Interviewer: What surface does this antibody Fv cover on the bacterial Clp protease adapter ClpS?

The target sequence is: MTTPVATEQTQVEPTGAELGAEDRPWQTVVWNDPVNLMSYVTYVFQKLFGYSRDHATKLMLDVHHKGRAIVSSGSKEKVEADVTRLHAAGLWATMEQP

The starting antibody is: VH: EVQLVESGGGLVQPGGSLRLSCAASGFDFSISGIHWVRQAPGKGLEWVASINLDSGGTYYADSVKGRFTISADTSKNTAYLQMNSLRAEDTAVYYCARLGLLPDGLIVHAFQYWGQGTLVTVSS VL: DIQMTQSPSSLSASVGDRVTITCRASQSSFIPVAWYQQKPGKAPKLLIYSATTLLSGVPSRFSGSRSGTDFTLTISSLQPEDFATYYCQQRYFGSPPWTFGQGTKVEIK

Predicted starting complex, target first:
Amino acid sequence: MTTPVATEQTQVEPTGAELGAEDRPWQTVVWNDPVNLMSYVTYVFQKLFGYSRDHATKLMLDVHHKGRAIVSSGSKEKVEADVTRLHAAGLWATMEQP
Amino acid sequence: EVQLVESGGGLVQPGGSLRLSCAASGFDFSISGIHWVRQAPGKGLEWVASINLDSGGTYYADSVKGRFTISADTSKNTAYLQMNSLRAEDTAVYYCARLGLLPDGLIVHAFQYWGQGTLVTVSS
Amino acid sequence: DIQMTQSPSSLSASVGDRVTITCRASQSSFIPVAWYQQKPGKAPKLLIYSATTLLSGVPSRFSGSRSGTDFTLTISSLQPEDFATYYCQQRYFGSPPWTFGQGTKVEIK
């Protein structure tokens, strides 16, 4: 089951347990999806995050070719908001803590 | 003004083939994909196939994989659904559809634009 | 695949009634849900996307809500032009199929 699951919790191995989970930044991950055009994904990254066209393009190419890209990082609250905005734009996004 | 017009429906015997067309206008053909949705008489809606016009990726419902092929000719703003090995359960009105677009360029992730539908009847 | 279970399959109502139609998703994840209206012989018409967002030009008597895996379409005061069949659809980001509910026919009492 590929759930899932847009804003659902992911079950991850806590690789950072020794370092204290509250001290590690959260990351916003965008996944490749079959519907959205590459130019649209680039535009969303520019619009939501204020990135240059070149930076947004690099992230989009990572999504397209590598299947995913980390597109922002920060506090849990910031990354939750970023995921919410990406979902509203129709992109497949999750959050994770390294 | 966005318009989608399907054509190519008709009566065909089981095992036969048909090609449906979806002519699009009023919307940049390359901005979003084209989707086919069908509706059997008296039944609900079923997604059938999609094409991503940027990557060329194609996607099919399990009920039609291996029998149907979606394609597009961007120079003609037209998508196609080639239907082979047709079965009685493929009898339906076939719609093409596209996602919507907001004024700020973000996508409405739902089918805002639909054609009028074209009827395919598979019967002896 | 995400299944959408829509209820009721039909209902009878009078002009002015409040009507509620529910779809339940088979998974608990955030799922973009759309609501469509379809009249006989016509293509579906989009009413609501992203579970709660009313498409521009759709009357404000239509609203959508979400509670967990339950999605609801409400018509606050049914009008004569609202007698139709309504479908929900999930548009899960990751992959097709993007499945529809079975439909709810809203009929004149």

Designer: It covers the target's Pro34 to Leu37 loop, the following helix with Tyr40, Tyr43 and Lys47, and a patch from His87 to Trp92. Heavy-chain CDR-H2 meets the loop, CDR-H3 the helix, and light-chain phenylalanines the patch. Numbering is sequential along each chain. Every structure and outcome here is computed, and none comes from an assay.

Interviewer: In the opening round, does heavy-chain S30M bind more or less avidly than the starting baseline?

Designer: About equally, by prediction, so the baseline stays. Both serine and methionine only graze target Leu37. Heavy-chain His109 gains a hydrogen bond to the target's Ala89 backbone, without evident benefit.

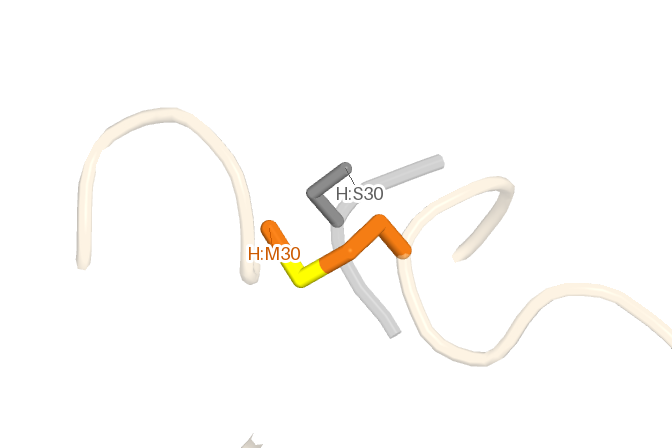
Heavy-chain S30M is shown with the old side chain gray and the new orange; target residues, blue in close-ups, are too distant to appear. The close-ups each come from a single predicted structure, whose polar contacts are dashed; the description keeps to bonds found in a majority of the models.

Interviewer: Is heavy-chain D54R + light-chain F30Y worth pursuing?

Designer: No, predicted binding is worse. Heavy-chain Asp54 lies against target Leu37 and hydrogen-bonds to the Met38 backbone, while light-chain Phe30 meets target His87. Arginine may be unable to replace that bond, but the variant cannot be placed reliably, and either mutation could be responsible.

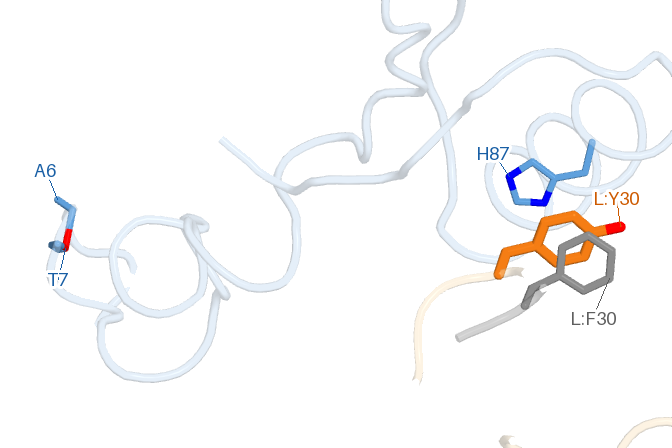
Light-chain F30Y is shown with target Ala6, Thr7 and His87.

Interviewer: Would light-chain F30L+F93T disrupt binding?

Designer: Yes, modelled binding weakens. Both original rings touch target His87, and light-chain Phe93 also reaches target Gly90, Leu91 and Trp92. Smaller side chains plausibly cover this patch less well, though their positions are uncertain.

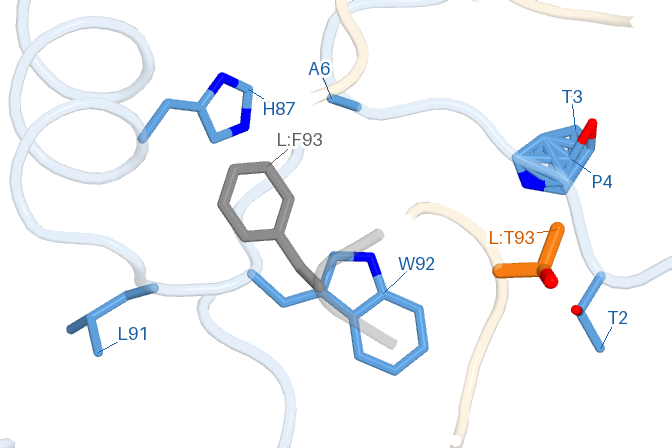
Light-chain F93T is overlaid on the earlier pose, near target His87, Leu91 and Trp92.

Interviewer: True or false: heavy-chain I107Y + light-chain F93R binds less tightly than the baseline.

Designer: False; it is predicted to bind more tightly and becomes the baseline. Heavy-chain Tyr107 keeps isoleucine's packing and backbone hydrogen bond with target Tyr40, while light-chain Arg93 retains only Trp92 from the target patch.

The pose shifts, adding hydrogen bonds from heavy-chain Asp54 and His109 to target Ser39 and the Ala89 backbone, respectively. Heavy-chain Asn52 trades its bond to target Pro34 for contact with Leu37. This reseating may explain the gain, but neither mutation can take sole credit.

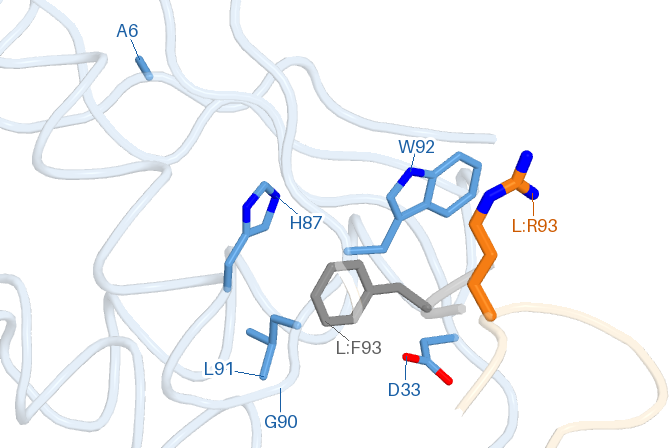
Light-chain F93R is shown with target Asp33, His87, Gly90, Leu91 and Trp92.

Interviewer: Does heavy-chain Y107L make binding stronger or weaker?

Designer: Neither appreciably, in the prediction, so tyrosine stays. Leucine preserves both interactions with target Tyr40, suggesting that an aromatic ring is unnecessary here.

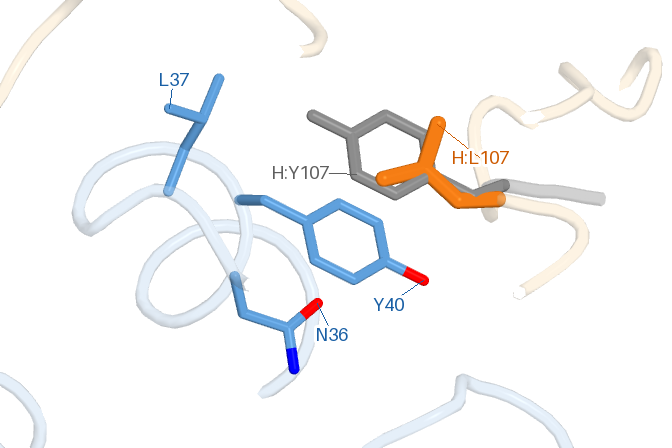
Heavy-chain Y107L is shown with target Asn36, Leu37 and Tyr40.

Interviewer: Does heavy-chain Y59M+D104Y merit keeping?

Designer: No, computed binding is worse. Heavy-chain Tyr59 rests against target Pro34 and hydrogen-bonds to its backbone, which methionine's side chain cannot mimic. Heavy-chain Asp104 touches target Lys47 and bonds through its own backbone to Tyr43. With no dependable pose for the variant, the cause stays open.

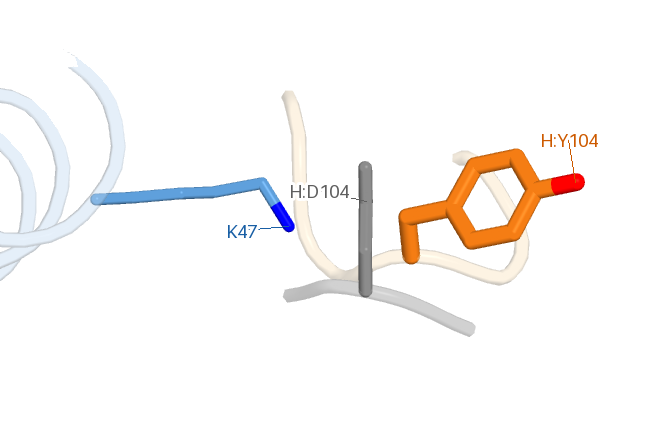
Heavy-chain D104Y is shown with target Lys47.

Interviewer: Would heavy-chain L106F disturb binding?

Designer: No, it enhances predicted binding and is carried forward. Leucine reaches target Tyr40 and Tyr43; phenylalanine keeps those and adds Val44, Lys47, Leu48 and Ala89. The larger ring seems to fill this mostly hydrophobic helical surface better.

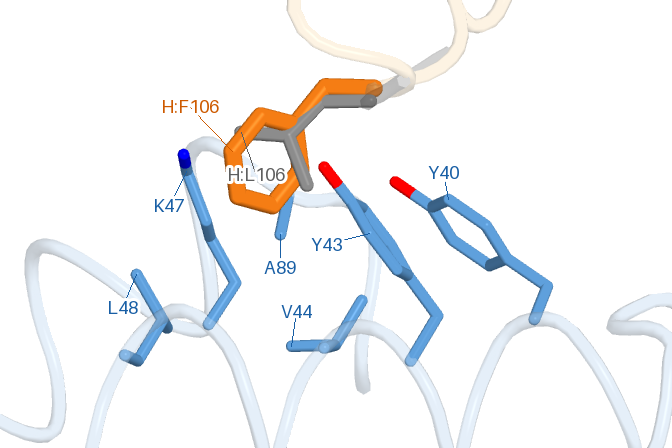
Heavy-chain L106F is shown with target Tyr40, Tyr43, Val44, Lys47, Leu48 and Ala89.

Interviewer: True or false: heavy-chain N52Y+P103E + light-chain I31T+P97D loosens binding.

Designer: False; modelled binding is far tighter, and all four join the baseline. Heavy-chain Tyr52 exchanges asparagine's hydrogen bonds to the target backbone for packing across Pro34, Val35 and Leu37. Light-chain Asp97 gives up proline's contact with target Val35, and the other two positions make no lasting contact before or after.

Heavy-chain His109 now engages target Val35 and Asn36, and the light-chain Gly94 backbone bonds to target Asp33, while bonds to target Ser39 and Ala89 disappear. A closer fit around the loop is plausible, but the credit belongs to the group.

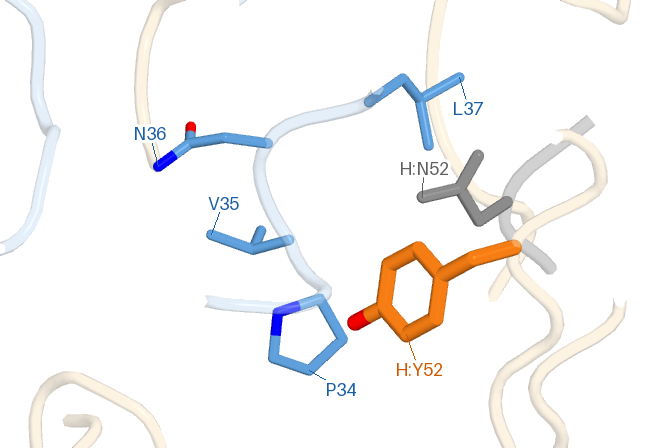
Heavy-chain N52Y is shown with target Pro34, Val35, Asn36 and Leu37.

Interviewer: Is heavy-chain Y59S + light-chain P96L a more or less avid binder?

Designer: Far less avid, by prediction. The leucine gains contact with target Pro34 and Val35, where proline only brushes Pro34, but serine loses tyrosine's hold on Pro34. Heavy-chain Tyr52 also leaves target Leu37, and light-chain Gly94 loses its bond to target Asp33. The new packing apparently cannot compensate.

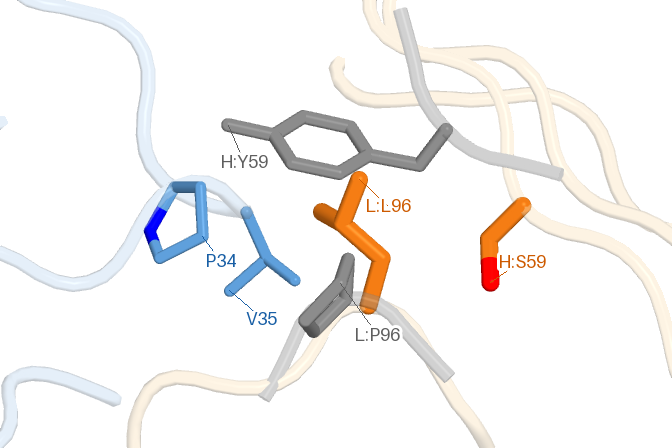
Light-chain P96L and heavy-chain Y59S are shown with target Pro34 and Val35.

Interviewer: Is heavy-chain D104Y worth pursuing alone?

Designer: No, it is expected to bind far worse. Its backbone bond to target Tyr43 survives, but heavy-chain Phe106 loses target Tyr40. Replacing a small acid with a bulky ring may distort CDR-H3, although the contacts hardly explain so large a drop.

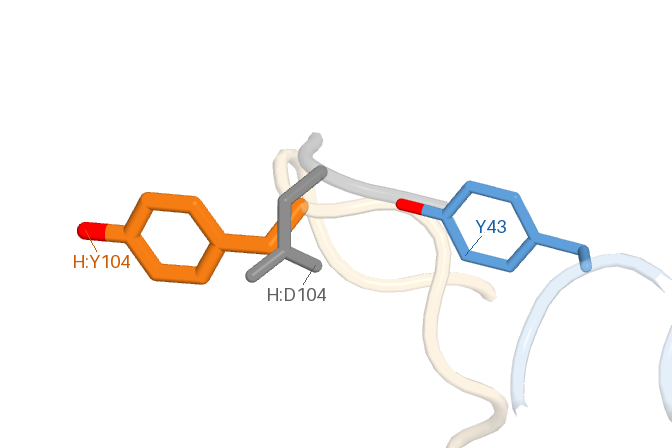
Heavy-chain D104Y is shown with target Tyr43.

Interviewer: Would heavy-chain S32T + light-chain P32N disrupt binding?

Designer: No, computed binding improves, making this the baseline. Threonine skims target Leu37 as serine does, and light-chain position 32 has no persistent contact either way. The contacts leave this gain unexplained.

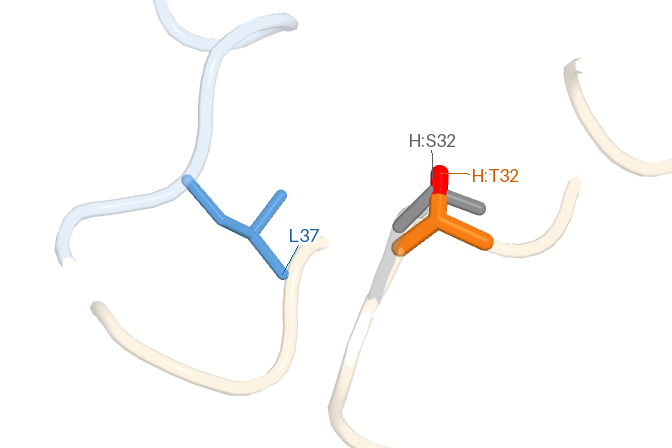
Heavy-chain S32T is shown with target Leu37.

Interviewer: True or false: heavy-chain I31M+H109L binds less tightly.

Designer: True, far less tightly in the prediction. Heavy-chain position 31 stays at the fringe of target Leu37. The new leucine keeps histidine's contacts with target Val35 and Gly90, but loses Tyr40 and the hydrogen bond to Asn36. That suggests a site suited to a polar ring, though this round does not isolate it.

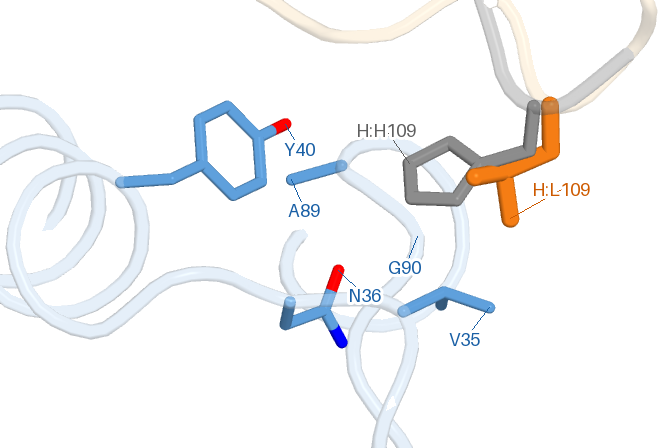
Heavy-chain H109L is shown with target Val35, Asn36, Tyr40, Ala89 and Gly90.

Interviewer: Does heavy-chain D104I+Y107F bind more or less avidly?

Designer: Far less, as modelled. Both backbone hydrogen bonds, to target Tyr43 and Tyr40, vanish. Isoleucine only brushes target Tyr40, and the new phenylalanine lies against Leu37 instead. Side chains can evidently matter to backbone bonds, perhaps by setting how the loop sits.

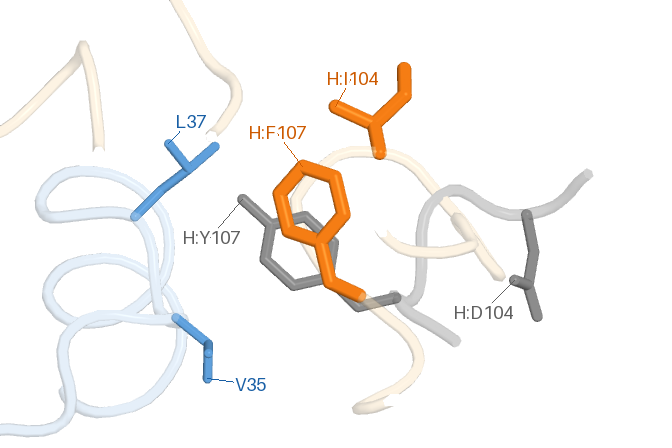
Heavy-chain D104I+Y107F is shown with target Val35 and Leu37, the old binder overlaid on the new pose.

Interviewer: Is heavy-chain I31G+Y107G worth taking forward?

Designer: No, predicted binding is worse. Heavy-chain position 31 remains marginal. Heavy-chain Gly107 keeps the backbone bond to target Tyr40 but loses the packing, and heavy-chain Phe106 and His109 lose that ring too. Missing bulk or added flexibility may loosen the cluster.

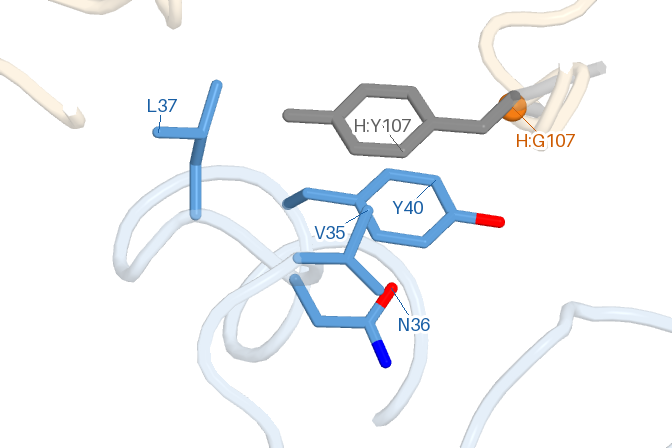
Heavy-chain Y107G is shown with target Val35, Asn36, Leu37 and Tyr40.

Interviewer: Would heavy-chain S30T+T32D+Y52V + light-chain R93K disrupt binding?

Designer: Yes, severely, by prediction. Heavy-chain Val52 keeps target Val35 and Leu37 but misses Pro34, and light-chain Lys93 keeps target Trp92 but loses His87, which arginine reaches in this baseline. Heavy-chain Thr30 makes no stable contact, while heavy-chain Asp32 puts a charge against the target's nonpolar Leu37. Several of these changes could contribute.

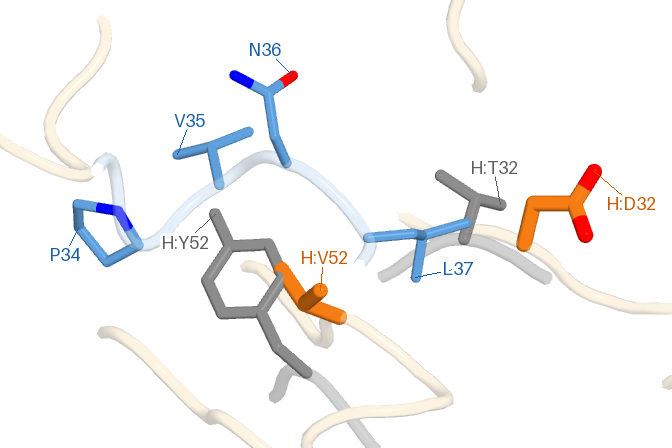
Heavy-chain T32D+Y52V is shown with target Pro34, Val35, Asn36 and Leu37.

Interviewer: Which design comes out best overall?

Designer: The one carrying heavy-chain S32T+N52Y+P103E+L106F+I107Y and light-chain I31T+P32N+F93R+P97D. It is predicted to bind far better than the start, with a confidently modelled interface.

Its sequence is: VH: EVQLVESGGGLVQPGGSLRLSCAASGFDFSITGIHWVRQAPGKGLEWVASIYLDSGGTYYADSVKGRFTISADTSKNTAYLQMNSLRAEDTAVYYCARLGLLEDGFYVHAFQYWGQGTLVTVSS VL: DIQMTQSPSSLSASVGDRVTITCRASQSSFTNVAWYQQKPGKAPKLLIYSATTLLSGVPSRFSGSRSGTDFTLTISSLQPEDFATYYCQQRYRGSPDWTFGQGTKVEIK

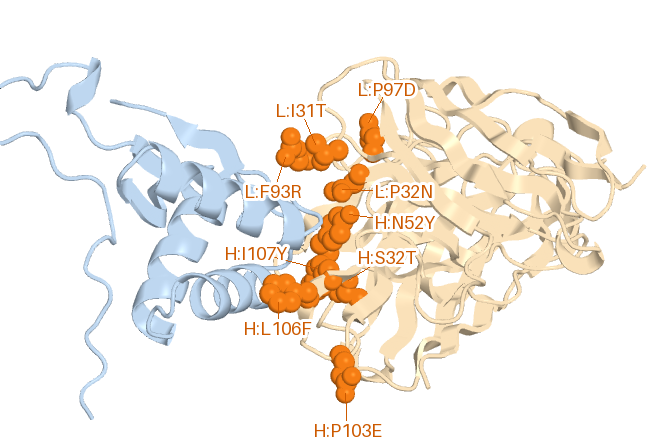
The whole final complex shows the target pale blue, the binder pale orange and the changed side chains as orange spheres.

Interviewer: What does this target want from a binder?

Designer: On the target's Pro34 to Leu37 loop, the predictions favor aromatic cover from heavy-chain Tyr52 and Tyr59 and light-chain Trp98. Polar partners surround it: heavy-chain Asp54 bonds to the target's Met38 backbone, heavy-chain His109 to target Asn36, and light-chain Arg91 and Gly94 to target Asp33.

Against the helix, they favor phenylalanine at heavy-chain 106, the only gain traced to a single mutation, with aspartate at heavy-chain 104 and a substantial side chain, tyrosine or leucine, at heavy-chain 107. Light-chain Arg93 supplies a long side chain against target His87 and Trp92.

They argue against tyrosine at heavy-chain 104. On evidence from combined mutations, they also disfavor isoleucine there, shrinking heavy-chain 52 or 59, glycine at heavy-chain 107, and replacing heavy-chain His109 with a purely nonpolar side chain.